# Shaping a minibinder for an IrrE N-terminal-like domain

The target is an IrrE N-terminal-like domain-containing protein, possibly a single domain of it: MLMRSDNTYTFGMTDRNTQCIYISNRINGSFFDRVLCHELCHAFAFSYNIFMDIQTEEIVADFLATYGREVFSLADEIIRKFMKKIS

The starting design is a 93-residue minibinder: LLERLREALKRLVARSNIVRVFVVSRLPDGTIMIPVARGDAASVDRMFDRVERLGAEIEGFVLIRRRPDTGELENITLKASGEALLRKLEALQ

Computed backbone of the complex, before any changes:
Amino acid sequence: MLMRSDNTYTFGMTDRNTQCIYISNRINGSFFDRVLCHELCHAFAFSYNIFMDIQTEEIVADFLATYGREVFSLADEIIRKFMKKIS
Amino acid sequence: LLERLREALKRLVARSNIVRVFVVSRLPDGTIMIPVARGDAASVDRMFDRVERLGAEIEGFVLIRRRPDTGELENITLKASGEALLRKLEALQ
């Protein structure tokens, strides 16, 4: 497990000061996938200078980790099947 | 090897529309570390400094490139180690 700045332990974290994502090697499968997606949300936010308060950013990260692929997969399907001829 | 990867990546970002670089690496204790760099030489240098300082072993790169013809973002994944990774990186030039 990884230690956070407030001395709590977690399975993943994103350190803005070093611009690094850290993920425990103790997790795998769909849990690893969820943790990675959650941390990537933080990494993209700071990399693109998107400012959110901490509570809001955690909500976005959790939503993305839980539903992100489903949302984007549906968007890709609609675009591929219904919009391809427009571009 | 690390210095050769650093210089190869710096050359690539200078010549290409690379907007972000994700380095997939592993710390000595097994922790997965993914440093993030912007598509410029200074950011790449800071990223490699962190990798070197922490003793991380690089397992690959995921590069985000903006296509010049459409402006769309695309991912380029390079998974290899050592010399093989360097050869893959150099082949993108």

Every structure and outcome here is a computed prediction, not a lab result.

The binder's second strand lies along a target strand, with Ile32, Ile34 and Val36 forming backbone hydrogen bonds to target Ile23, Ile21 and Gln19. Between them, binder Met33 and Pro35 rest against target Cys20. Binder Arg20, Phe22 and Ile64 meet a target helix carrying Leu40, Phe44, Ser47 and Tyr48.

Each candidate mutates the baseline, the best binder so far.

## 1. R50E

R50E is predicted to bind more tightly than the starting design and becomes the baseline. On the binder's second helix, glutamate gives up arginine's hydrogen bond to the target Thr18 backbone but touches both Thr18 and Cys20. Binder Asp29 and Arg46 gain hydrogen bonds to target Asn25 and Gln19, so the benefit may be indirect.

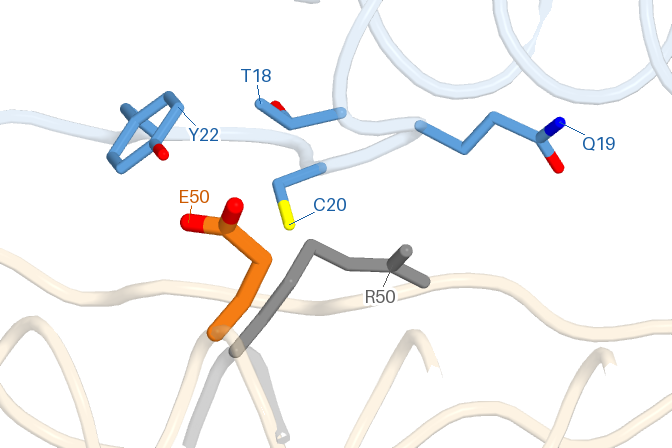
R50E, with the old side chain gray, the new one orange, and target Thr18, Gln19, Cys20 and Tyr22 blue. Each close-up shows one of several predicted models, with close polar atoms joined by dashes; some don't hold up in repeat predictions, and the text doesn't count them.

## 2. F22R, L27T, I32M

This variant loses much of its predicted affinity. Binder Phe22, Leu27 and Ile32 normally meet target Phe44, Tyr22 and Phe32, but the mutant cannot be placed reliably. Putting charged or polar groups against aromatic rings may be costly, though no single mutation can be blamed.

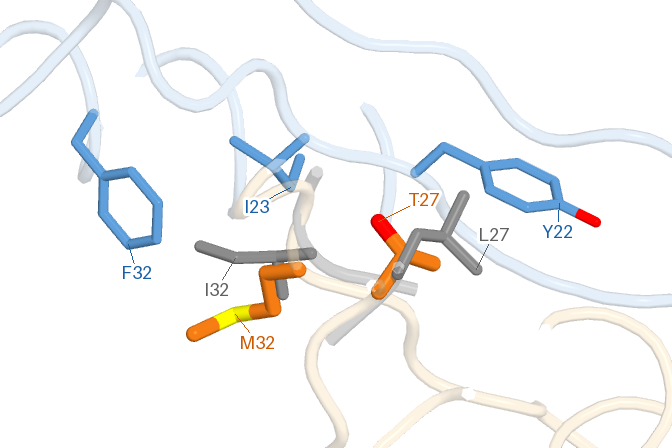
I32M and L27T near target Tyr22, Ile23 and Phe32.

## 3. M33Q

Here is the call for M33Q: predicted binding is flat, so methionine stays. On the pairing strand, glutamine adds a hydrogen bond to target Tyr22 but lets go of Cys20, while binder Asp29 loses its bond to target Asn25. These changes may cancel.

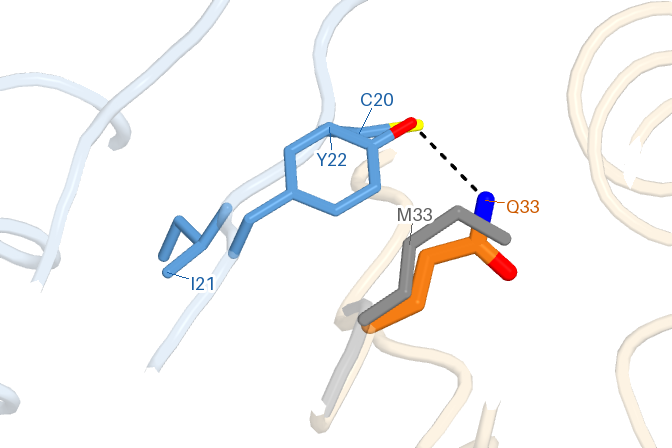
M33Q beside target Cys20, Ile21 and Tyr22.

## 4. M33F, E50Q

With M33F and E50Q, modelled binding is on par with the baseline, and neither is kept. Phenylalanine covers target Cys20 and Tyr22 as methionine does, and glutamine still touches target Thr18 and Cys20. Binder position 50 apparently needs no negative charge.

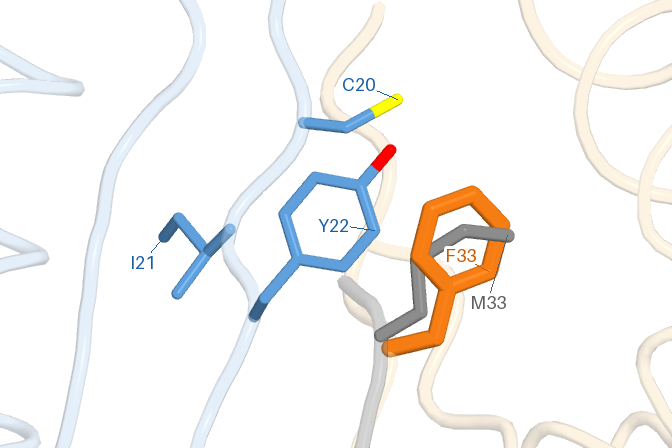
M33F beside target Cys20, Ile21 and Tyr22.

## 5. R20L, M33R

This pair loses predicted affinity by a wide margin. Leucine, on the first strand, trades hydrogen bonds to target Ser47 for contact with Phe44. Binder Arg33 hydrogen-bonds to target Tyr22, but binder Leu27 leaves that ring and Glu50 leaves target Thr18. The long, charged newcomer may unsettle its neighbours, although either mutation could be responsible.

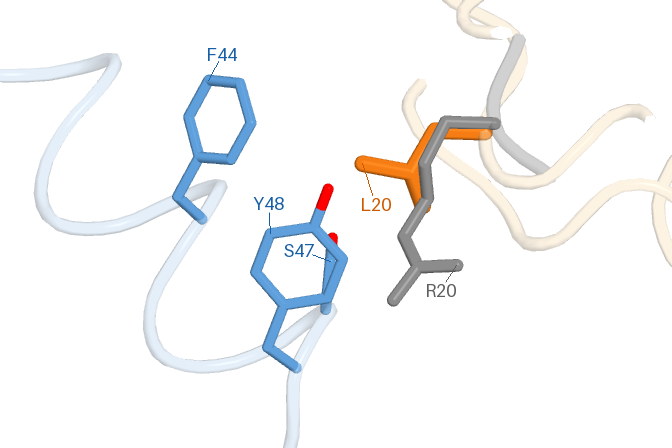
R20L facing target Phe44, Ser47 and Tyr48.

## 6. P35L

The call for P35L is that predicted binding is sharply down. Proline sits against target Cys20, between two of the binder's backbone-pairing residues, and leucine yields no trustworthy arrangement of the complex. Proline's compact ring may set a strand shape that fits here.

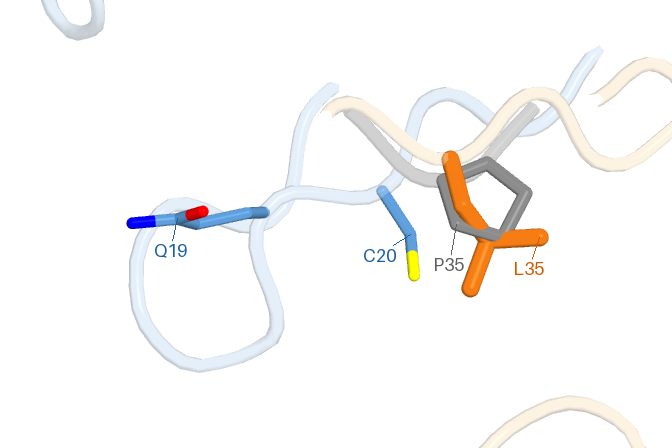
P35L near target Gln19 and Cys20.

## 7. R20M, M33F, L54E

This binder is expected to hold more tightly than the baseline, and all three mutations carry forward. Methionine replaces arginine's hydrogen bonds to target Ser47 with packing across Ala43, Phe44 and Ser47. Binder Phe33 preserves its position's contacts, and Glu54, on the second helix, hydrogen-bonds to target Tyr22, which leucine only grazed. Binder Val19, Ile32 and Val36 gain packing, while Asp29 and Arg46 lose their hydrogen bonds. A flexible hydrophobe plausibly suits the target helix, but the credit belongs to the set.

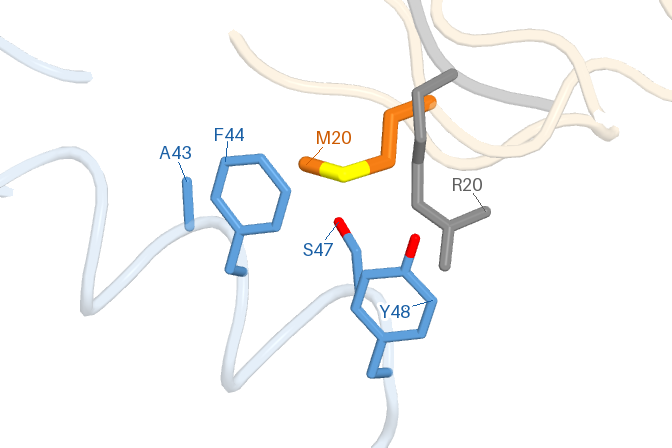
R20M facing target Ala43, Phe44, Ser47 and Tyr48.

## 8. I32V

The I32V variant keeps its predicted affinity but is not adopted. The shorter valine loses packing against target Ile23 yet retains the backbone bond to it and the contact with Phe32, which may be what counts. Binder Asp29 also regains its bond to target Asn25.

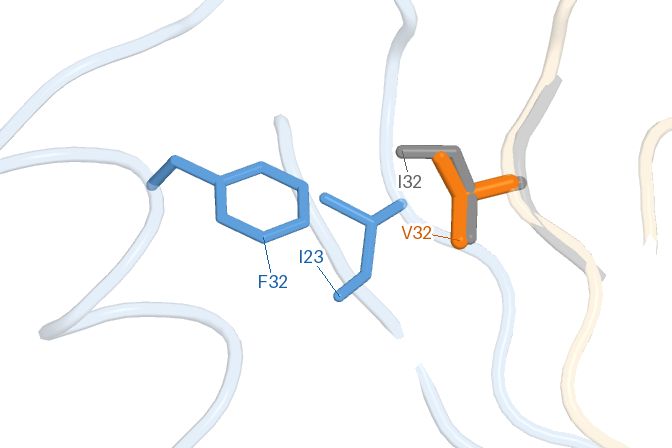
I32V near target Ile23 and Phe32.

## 9. L27V

For L27V, computed binding is flat, and leucine stays. Valine on the first strand no longer reaches target Tyr22 consistently, suggesting that this contact is dispensable.

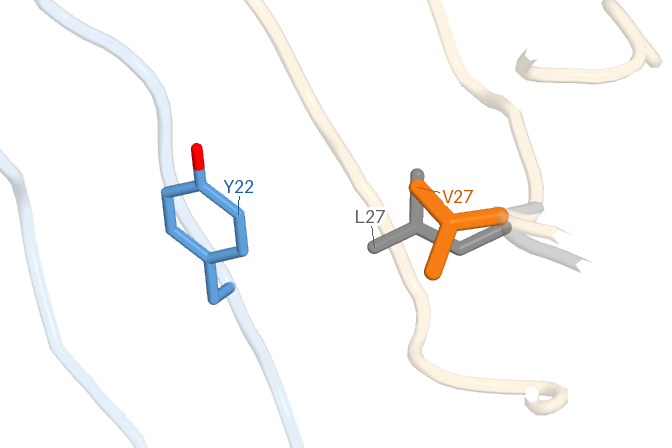
L27V near target Tyr22.

## 10. P35W, I64V

This binder is predicted to be far looser than the baseline. The original residues touch target Cys20 and Phe44 respectively, while the mutant has no dependable placement. As with P35L, replacing proline with something bulky is a likely cause, though I64V may contribute.

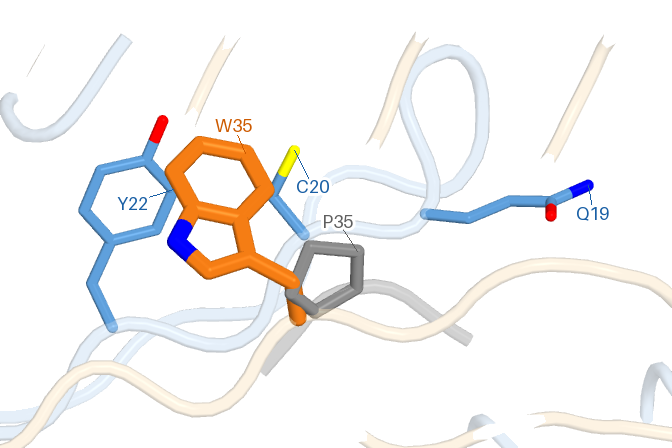
P35W near target Gln19, Cys20 and Tyr22.

## 11. R38Y, R46L

This variant loses predicted affinity. In the baseline, binder Arg38 hydrogen-bonds to target Asn49 and the Phe46 backbone. Tyrosine keeps the packing against target Phe46 and Ser47 but bonds to Gln19 instead, and binder Val36 loses packing. Binder position 46 has no lasting contact either way, making R38Y the likelier cause.

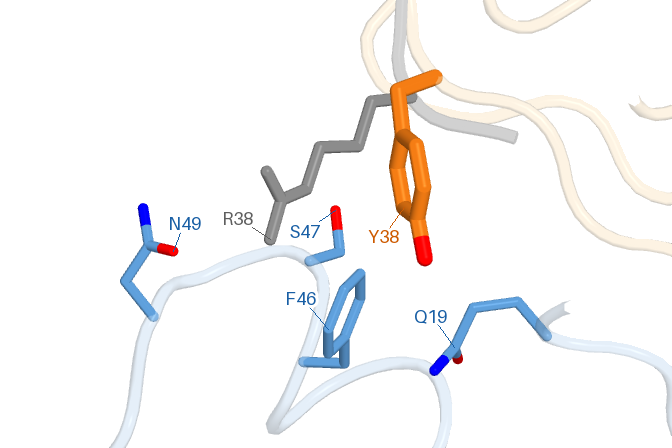
R38Y among target Gln19, Phe46, Ser47 and Asn49.

## 12. V19Y, E50A, L73F

Here is the call for this trio: predicted binding is flat, and the baseline stands. Binder Tyr19, in a loop, maintains contact with target Tyr48, and Phe73, on the fourth strand, joins it. Alanine surrenders most of glutamate's contact with target Thr18 and Cys20. The effects may be small or offsetting.

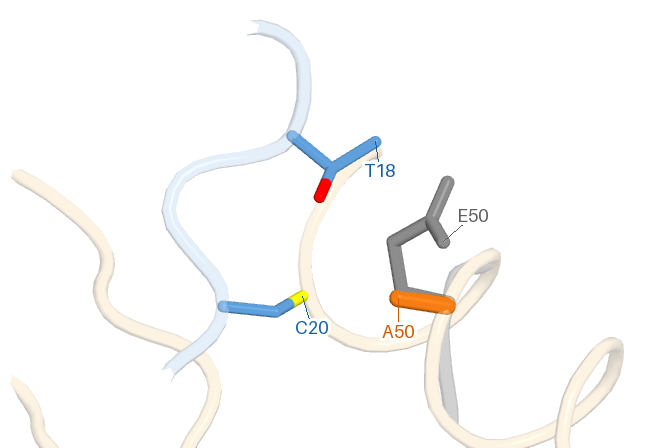
E50A near target Thr18 and Cys20.

## 13. M20I, I34Y, E50Y

Modelled binding is much looser with these three mutations. They alter the binder's contact with the target helix, a residue paired with target Ile21, and the contact with target Thr18 and Cys20. Branching and two large rings could crowd the interface, but there is no reliable structure to show it.

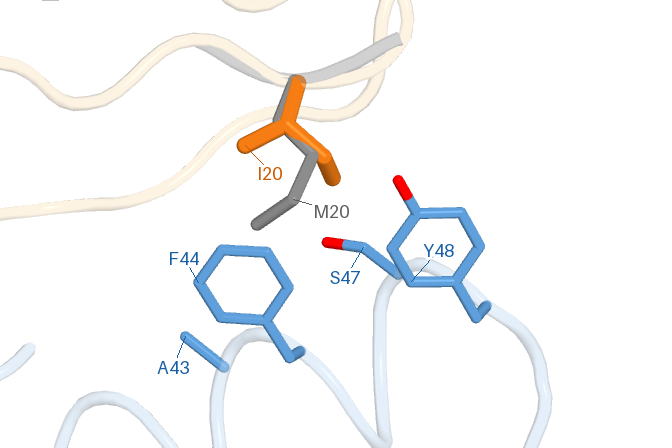
M20I, with the variant laid onto the earlier design's pose, near target Ala43, Phe44, Ser47 and Tyr48.

## 14. M20F, I34V

This pair gives up predicted affinity. Phenylalanine touches target Ser47 and Tyr48 but misses Ala43 and Phe44, perhaps because a rigid ring cannot follow methionine's path. Valine preserves the backbone bond to target Ile21, while binder Val19 and Val36 lose packing. Either mutation may contribute.

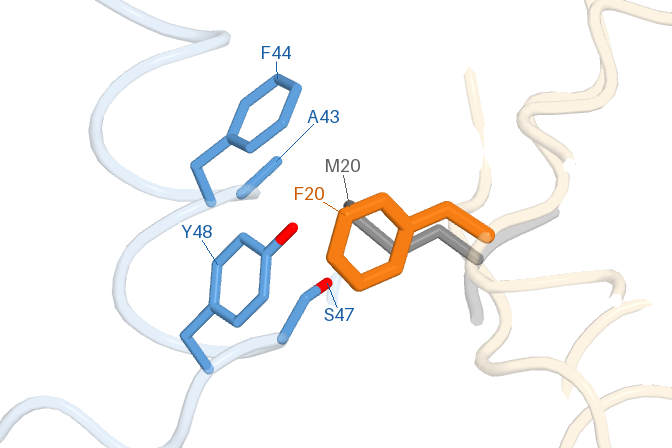
M20F facing target Ala43, Phe44, Ser47 and Tyr48.

## 15. I34F

The call for I34F is that predicted binding is down. The ring keeps the backbone bond and adds packing against target Ile21, Ile23 and Leu36, while target Ala43 exchanges binder Met20 for Phe22. The contacts do not explain the loss, though the extra bulk may strain the fit.

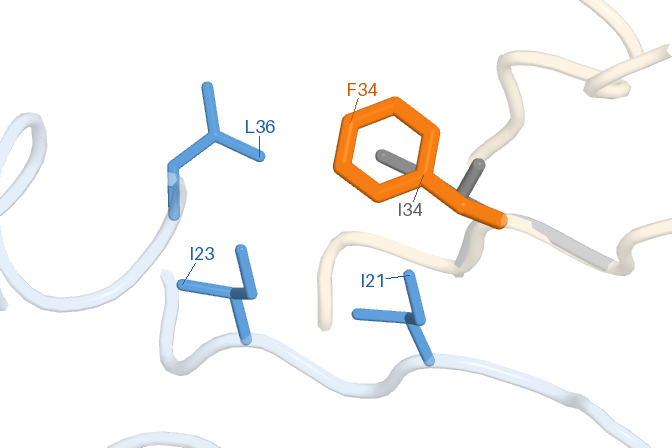
I34F among target Ile21, Ile23 and Leu36.

## 16. F22Y, G30R, P35Q

This binder is expected to be far looser than the baseline. Arg30 reaches target Asn25, but binder Tyr22 only brushes target Leu40, and binder Gln35 only skims target Cys20, where their predecessors packed. Binder Met20 also leaves target Ala43 and Phe44. Added polarity at two nonpolar contacts may loosen both patches.

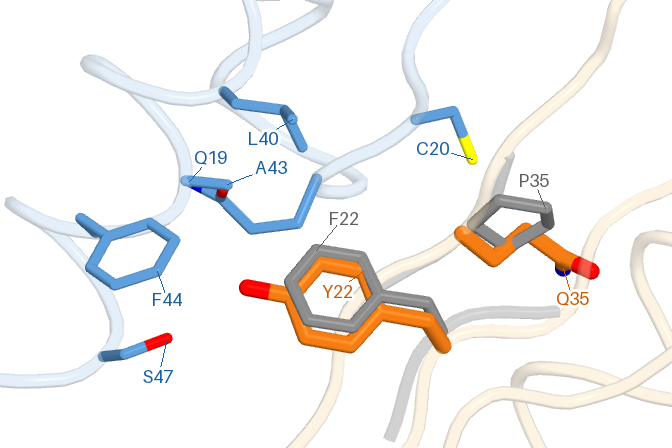
F22Y and P35Q with target Gln19, Cys20, Leu40, Ala43, Phe44 and Ser47.

## 17. L5F, I64P

This variant gains predicted affinity, and both mutations are kept. Position 5, on the binder's first helix, has no consistent target contact before or after. Proline on the third strand drops isoleucine's contact with target Phe44. Meanwhile binder Arg66 gains a hydrogen bond to target Tyr48, and binder Phe22 replaces Met20 against target Ala43. Either mutation may subtly reseat the binder.

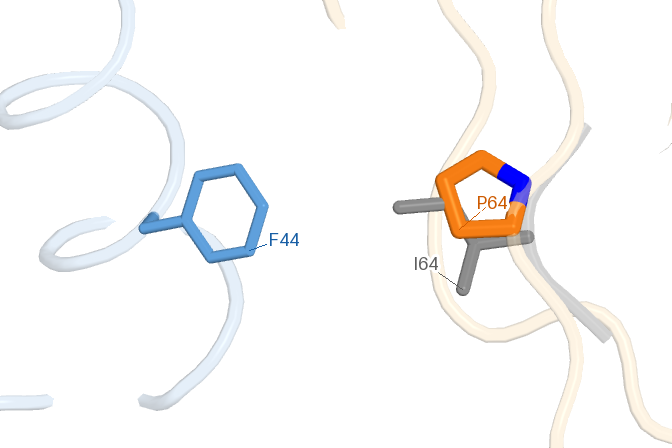
I64P near target Phe44.

## 18. R38M

For R38M, computed binding is down, so arginine stays. Methionine touches target Ser47 but loses the hydrogen bonds to Phe46 and Asn49, and binder Phe22 slips off target Ala43. Arginine's polar tip appears to suit the end of the target helix.

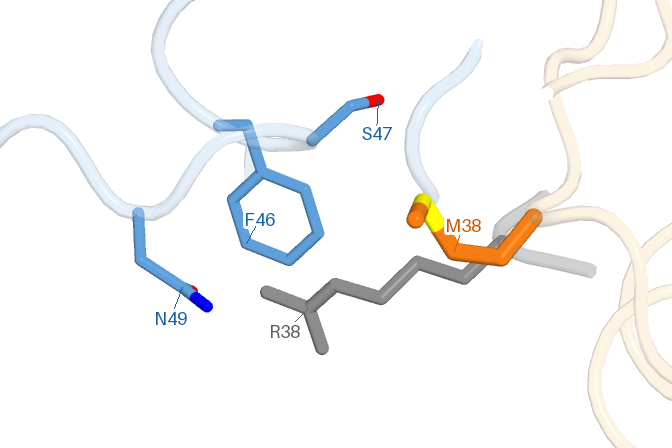
R38M near target Phe46, Ser47 and Asn49.

## What this target wants

The best design is candidate 17, carrying L5F, R20M, M33F, R50E, L54E and I64P: LLERFREALKRLVARSNIVMVFVVSRLPDGTIFIPVARGDAASVDRMFDEVEREGAEIEGFVLPRRRPDTGELENITLKASGEALLRKLEALQ

Its interface is confidently modelled, and it is predicted to bind far better than the start.

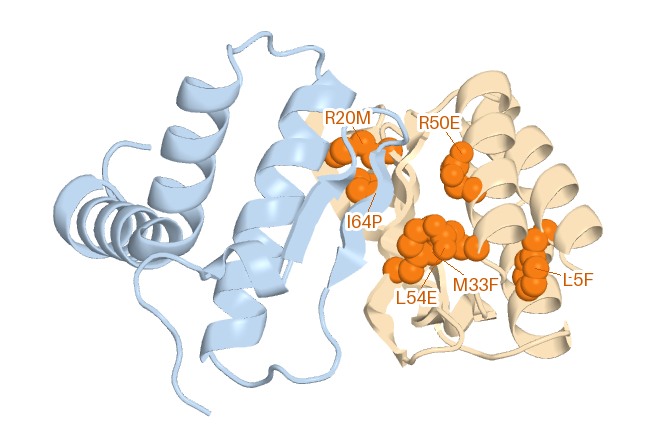
The final complex, with the target pale blue, the binder pale orange and the mutated side chains as orange spheres.

The predictions favor a binder strand that pairs with target Gln19, Ile21 and Ile23, using isoleucine or valine at 32, isoleucine at 34, proline at 35 and valine at 36. Around target Cys20 and Tyr22 there is more freedom: binder position 33 accepts methionine, phenylalanine or glutamine, and 27 can shrink. Position 50 does better with glutamate than arginine, apparently without needing the charge, and Glu54 offers target Tyr22 a hydrogen bond.

Along the target helix, the favored binder has flexible, nonpolar Met20 and aromatic Phe22, with Arg38 and Arg66 supplying hydrogen bonds near the helix's end.

The predictions argue against replacing binder Pro35 or Arg38, or putting an aromatic ring at 34. More polar residues at 22 also look risky, though they appear only alongside other mutations.